Shaping a nanobody interface on a gammaproteobacterial DNA-binding protein

The starting design is a 121-residue nanobody that sits across a loop and the neighbouring strands of its target, a DNA-binding protein from Gammaproteobacteria. All structures and binding effects described here are predictions from modelled interfaces, not measurements. Both chains are numbered sequentially, without an antibody numbering scheme.

Target: MTTEEQLLDRYGPLLSLTELSELLKRSPDGLRIALRSQTEFAQKWNAAKRKVGRRVYFRASDVAELIDEA

Starting nanobody: QVQLVESGGGLVQAGGSLRLSCAASGFTSSILDMRWYRQAPGKEREWVAAIGFSEDGIYYADSVKGRFTISRDNAKNTVYLQMNSLKPEDTAVYYCNVRIIDDPDEAGDYWGQGTQVTVSA

In silico complex, binder last:
């Protein structure tokens, strides 16, 4: 099962910030802070970000690519 | 409150077709995404297909690619799973899962009760 398939199975097409924090083994607040930084991490992961309504999500396909490149 | 009703299951011979429906109600916003899962007796639940919001795409598990088609009707808040070329291995209870845009309950995964699909050899 590919990384993308595992993410689609567990979370769906979009991961919430809380779900991404679980995946990356960070606290939600820690992840929020890291994403606001001017680092390579923030640049790469913000590119996967998608706002729907009032909430921020991360595309499972982009998350899978980022995990597989690391 | 949010309710999901699955329908369209049944008994069919191998090679046959069924169309599952999952109708969602009890909310004022729109569907974020919809997913189908299945669980056969004695096995873990497995993901089958997903359809995202707008440009977020349509996805299938390898075991169903080319045979199953997921679609959604936003006006009816309903997701469909067209299942063609059915195999005995597709026998399972099929569950829909729905997430809702700006759901006040942030943990807002909603699950249907399931519909049985049985494919005879």

CDR1 and CDR2 cover the target's G12–P13–L14 loop and reach its strand residues R50, V52 and Y57. Framework residues Y37 and W47 meet the target helix at L8 and D9, while CDR3 extends to the target's E19, R54 and R55. Every substitution below is in the nanobody, and each mutant is built on, and compared with, the best design so far.

The first mutant, D33E/Y59L, changes two residues that rest on the target's P13, with Y59 also touching L8. The modelled interface deteriorates sharply. E33 additionally reaches L14, but L59 loses L8 and the pose shifts. Leucine may be too short to span both the helix and the loop.

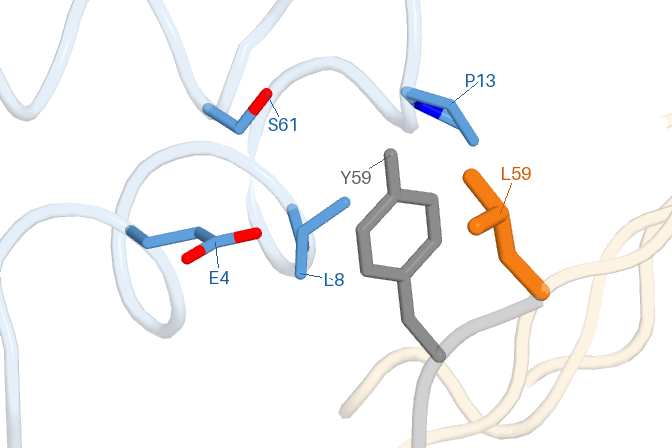
Y59L beside target L8 and P13, with the old side chain gray, the new one orange and target residues blue. These views use one predicted model apiece and draw its polar contacts as dashes; the text counts only contacts that most of the models share.

In S54V/A107H, the CDR2 serine only grazes the target's R50, and the CDR3 alanine has no lasting contact. The predicted effect is positive, and both substitutions are carried forward. V54 takes over from the nanobody's F53 in packing against target V52, while H107 makes no stable contact. A nonpolar pairing of valines plausibly explains the gain, although neither change is tested alone.

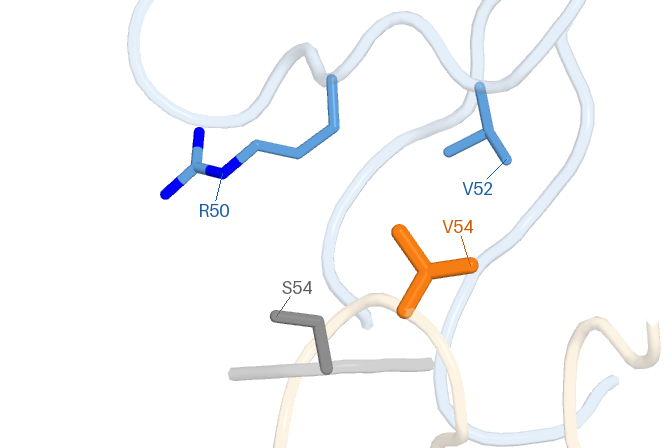
S54V with target R50 and V52.

D33E/R35Y alters the aspartate on target P13 and the arginine that hydrogen-bonds to the backbone of target Y11 and touches G12. This mutant is predicted to bind much worse. No reliable pose emerges; a rigid tyrosine may be unable to reproduce arginine's reach to the backbone, but the glutamate could also contribute.

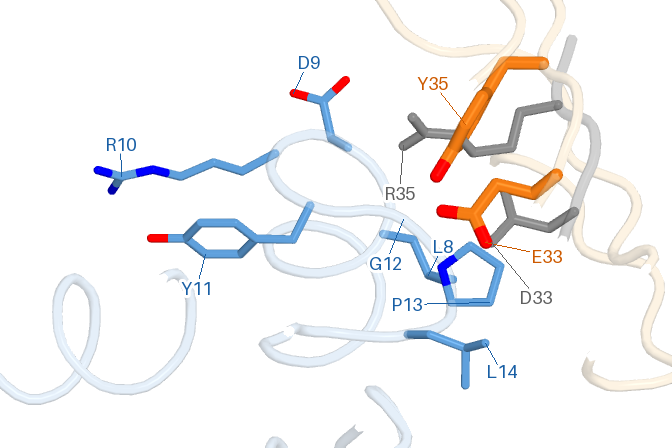
R35Y and D33E along target residues L8 to L14.

V54A/R99Y replaces the valine on target V52 and a CDR3 arginine that pairs with target E19 and bonds to the Y11 and L14 backbone. The predicted effect is strongly negative. The nanobody cannot be placed with confidence, perhaps because a nonpolar contact shrinks just as a salt bridge disappears.

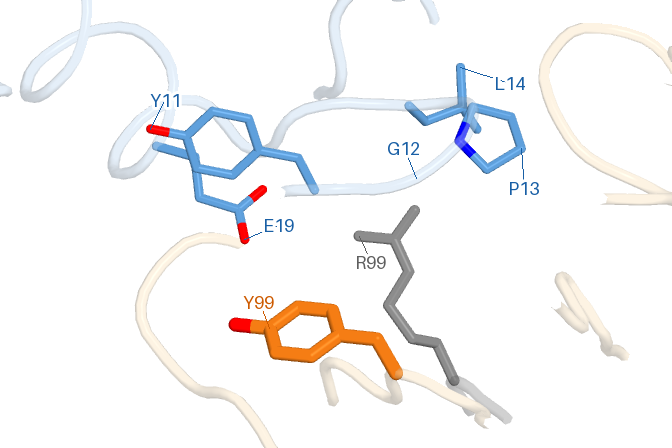
R99Y near target Y11, L14 and E19, overlaid on the earlier pose.

Before the substitutions E55R/D102I, E55 lies against target L14 and forms a salt bridge with R50, while D102 touches target G53 and R54, bonding to the latter's backbone. The modelled interface deteriorates. The new arginine sits close to the target's R50 and R59, where repulsion is likely, and I102 finds no steady partner.

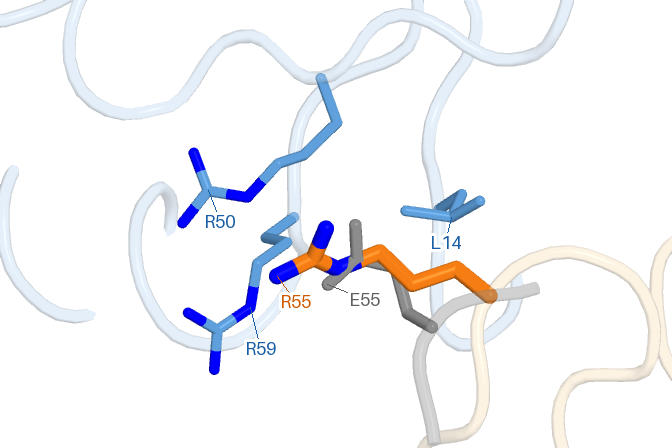
E55R with target L14, R50 and R59.

R35Q/V54S changes the arginine at the target's Y11 backbone and the valine on its V52. The pair is predicted to be highly deleterious. No pose is dependable. Since the starting design accommodates serine at 54, suspicion falls mainly on the shorter, uncharged glutamine.

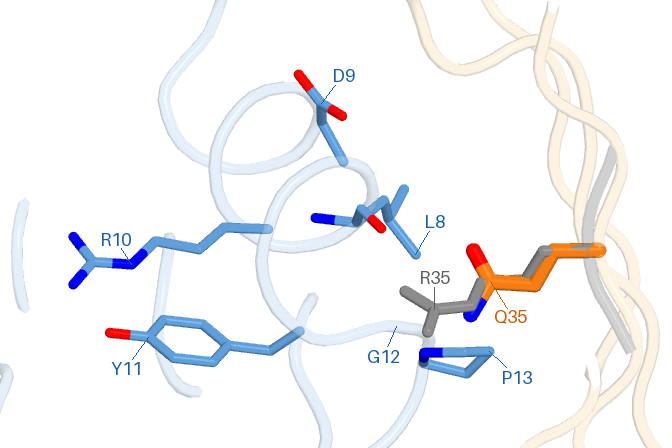
R35Q along target L8 to P13, overlaid on the earlier pose.

With E55M/I101F, the residues replaced are the glutamate at target L14 and R50 and the CDR3 isoleucine on target V52. Predicted binding is far worse. Both new side chains keep the packing, but methionine cannot form the salt bridge, and the nanobody's D102 loses target G53 and R54. The missing charge, or displacement of CDR3 by the larger ring, could be responsible.

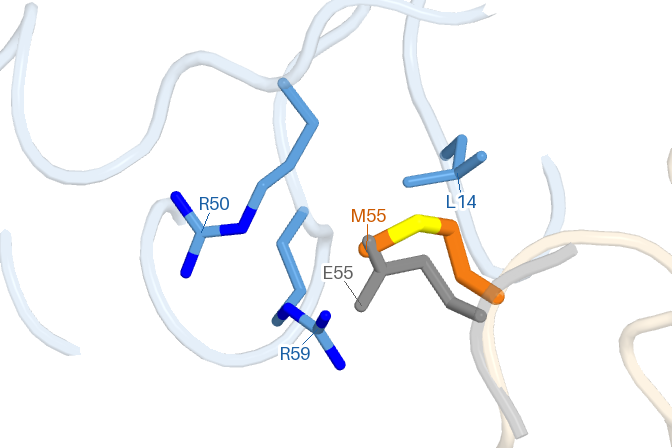
E55M with target L14, R50 and R59.

L32F/E55Q involves the same glutamate and a CDR1 leucine nestled among target L14, V52 and Y57. Here the predicted effect is strongly negative. The complex has no trustworthy pose. Phenylalanine may crowd the nonpolar patch, while glutamine preserves glutamate's shape without its charge.

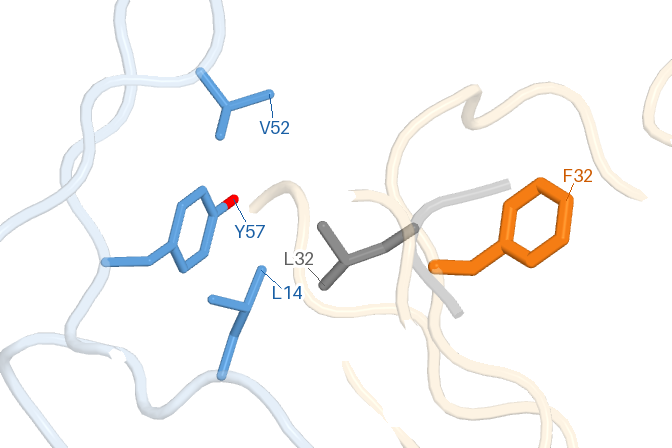
L32F among target L14, V52 and Y57.

D33Y/G52D replaces the aspartate on target P13 and a CDR2 glycine with no regular contact. The combination is predicted to be beneficial and becomes the best design so far. Y33 packs on target G12 and P13 and hydrogen-bonds to the Y11 backbone, while the nanobody's R35 moves its bonding to the L8 and D9 backbone. D52 touches P13 and forms a salt bridge with target R59. Aromatic rings pack well against proline, and the added acid complements a basic patch, so both may help.

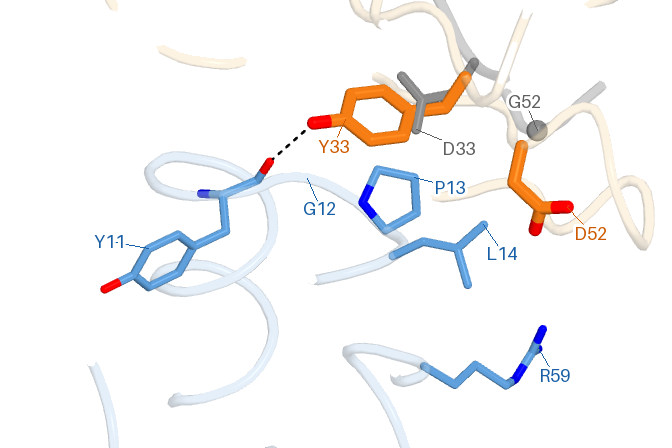
D33Y and G52D with target Y11, G12, P13, L14 and R59.

R35I/E106T removes the arginine now bonded to the target's L8 and D9 backbone, along with a glutamate paired with target R55. The mutant is predicted to bind worse. I35 packs on P13 but has no side-chain hydrogen-bond donor, and T106 makes no consistent contact. The new packing apparently fails to repay the lost polar interactions.

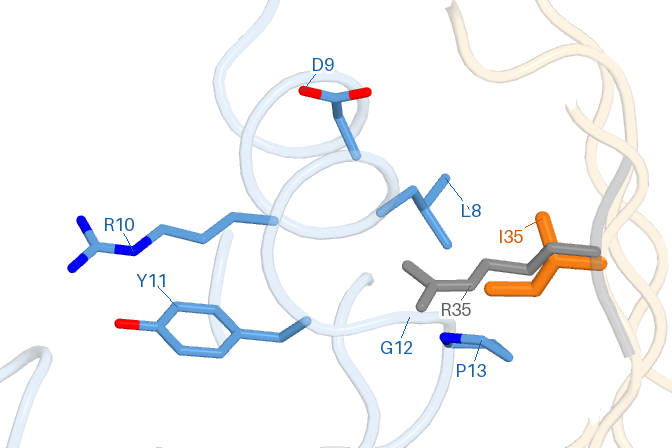
R35I along target L8 to P13.

E55D/I101V shortens both the glutamate bridging target R50 and R59 and the isoleucine on target V52. The change is predicted to be neutral and is not retained. D55 keeps the R50 salt bridge, though not that with R59, and V101 still meets V52. Preserving charge and nonpolar character seems to matter more here than exact length.

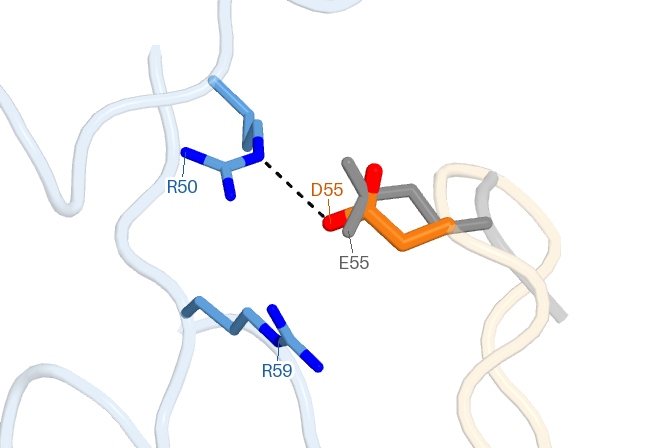
E55D with target R50 and R59.

In Y33R/D103E, the tyrosine lies along target Y11 to P13, whereas the aspartate scarcely reaches target R55. The modelled interface deteriorates greatly. No convincing pose remains, and given how little D103 touches, loss of the aromatic ring is the likelier cause.

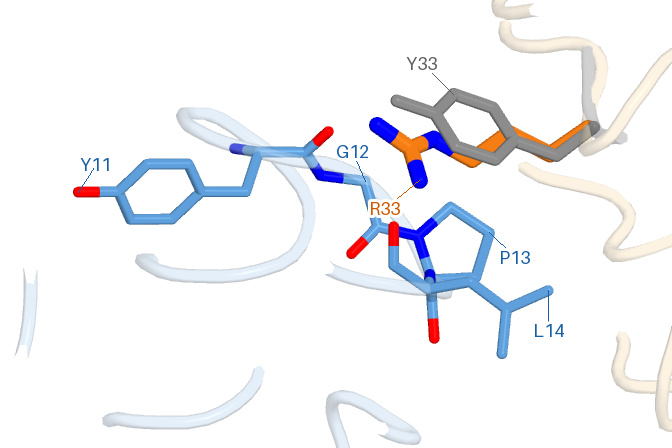
Y33R beside target Y11 to L14, overlaid on the earlier pose.

A50P/R99D changes a small residue on target P13 and the arginine paired with target E19. The predicted effect is severely negative. The binding position becomes uncertain. Aspartate would face a like charge at E19, and proline may distort the nanobody's strand.

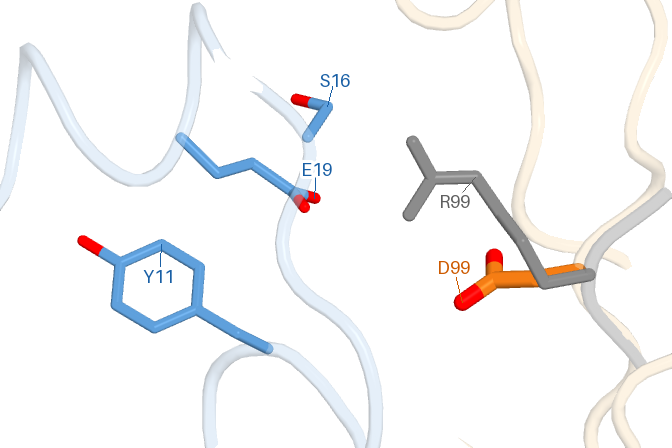
R99D near target Y11, S16 and E19, overlaid on the earlier pose.

Y33E/A50T alters two residues touching target P13, including the tyrosine bonded to the Y11 backbone. Much weaker binding is predicted. The pose is again unresolved. Glutamate lacks the ring and its hydroxyl donor, and branched threonine may fit poorly where alanine sits.

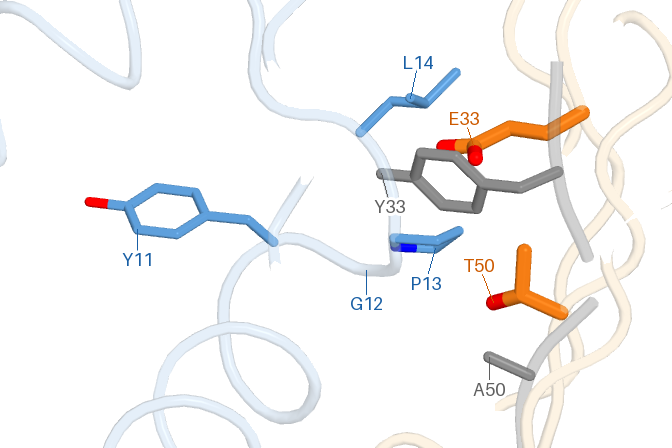
Y33E and A50T with target Y11 to L14.

R35F/I101F puts rings in place of the arginine at the target's L8 and D9 backbone and the isoleucine on its V52. This is predicted to be very deleterious. No pose can be assigned with confidence. Phenylalanine cannot supply arginine's hydrogen bonds, and its bulk may be awkward at either position.

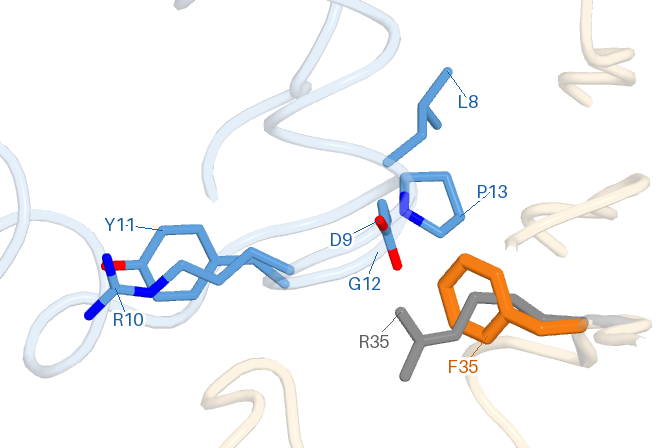
R35F along target L8 to P13, overlaid on the earlier pose.

L32V/R99M changes the leucine on target L14 and Y57 and the arginine at target E19. The mutant is predicted to bind far worse. It lacks a reliable pose. Methionine offers length without charge, consistent with a need for the E19 salt bridge, although valine may also fall short of the nonpolar patch.

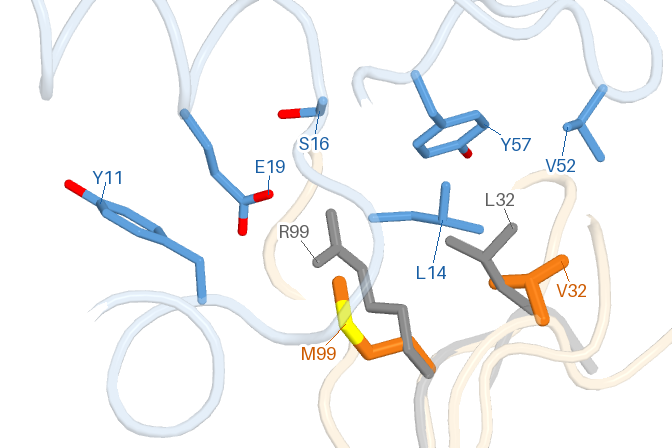
R99M and L32V near target L14, E19, V52 and Y57, overlaid on the earlier pose.

E55K/D102T replaces two acids, the first paired with target R50 and R59 and the second with target R55. The predicted effect is negative. K55 holds no stable contact, as might be expected beside two arginines. T102 makes a backbone hydrogen bond to target R55 and the nanobody's D103 takes over that salt bridge, so position 55 is the more probable source of the loss.

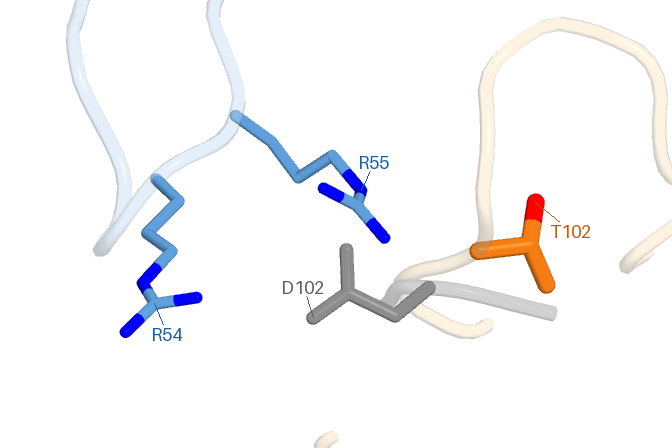
D102T with target R54 and R55.

V54I/D109E lengthens the valine on target L14 and V52 and an aspartate with no persistent contact. The modelled interface is essentially as good as before, and the pair is not kept. I54 touches the same two residues and E109 merely brushes target Y11, so the extra length appears to add little.

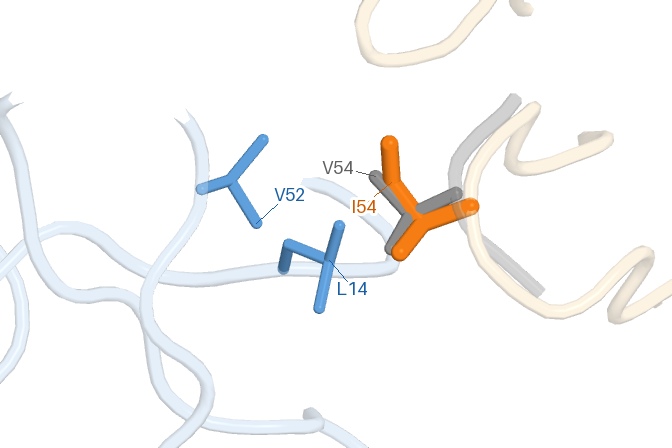
V54I with target L14 and V52.

The best design overall carries D33Y/G52D/S54V/A107H. Its interface is modelled with confidence, and it is predicted to bind far better than the starting design.

Final nanobody: QVQLVESGGGLVQAGGSLRLSCAASGFTSSILYMRWYRQAPGKEREWVAAIDFVEDGIYYADSVKGRFTISRDNAKNTVYLQMNSLKPEDTAVYYCNVRIIDDPDEHGDYWGQGTQVTVSA

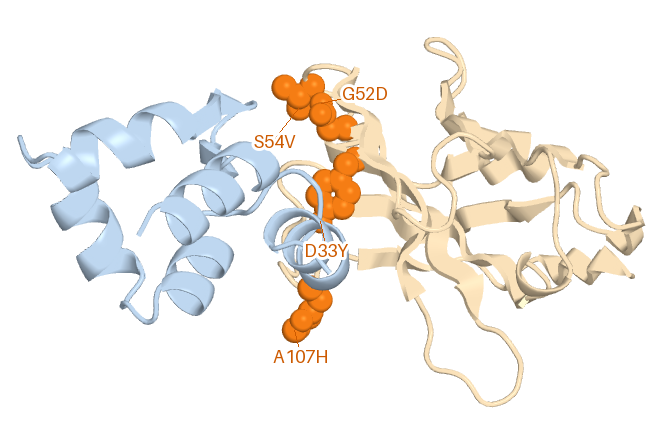
The final complex, with the target pale blue, the nanobody pale orange and the side chains that differ from the start as orange spheres.

Because substitutions come in pairs, preferences at single positions remain inferences. At the centre, the predictions favor covering the target's G12–P13 loop with tyrosine at nanobody position 33 and a small alanine at 50, with Y59 spanning target L8 and P13. Arginine at 35 supplies hydrogen bonds to the adjacent target backbone, supported by framework Y37 and W47. The nonpolar patch of target L14, V52 and Y57 suits medium aliphatic side chains: leucine at 32, and valine or isoleucine at 54 and 101.

Around this core, the predictions favor complementary charge: acids at nanobody positions 52 and 55 for target R50 and R59, acids in CDR3 for target R55, and arginine at 99 for target E19. They disfavor neutral or basic residues at 55, glutamate or arginine at 33, phenylalanine at 32 or 101, and every tested replacement of the nanobody's R35 or R99.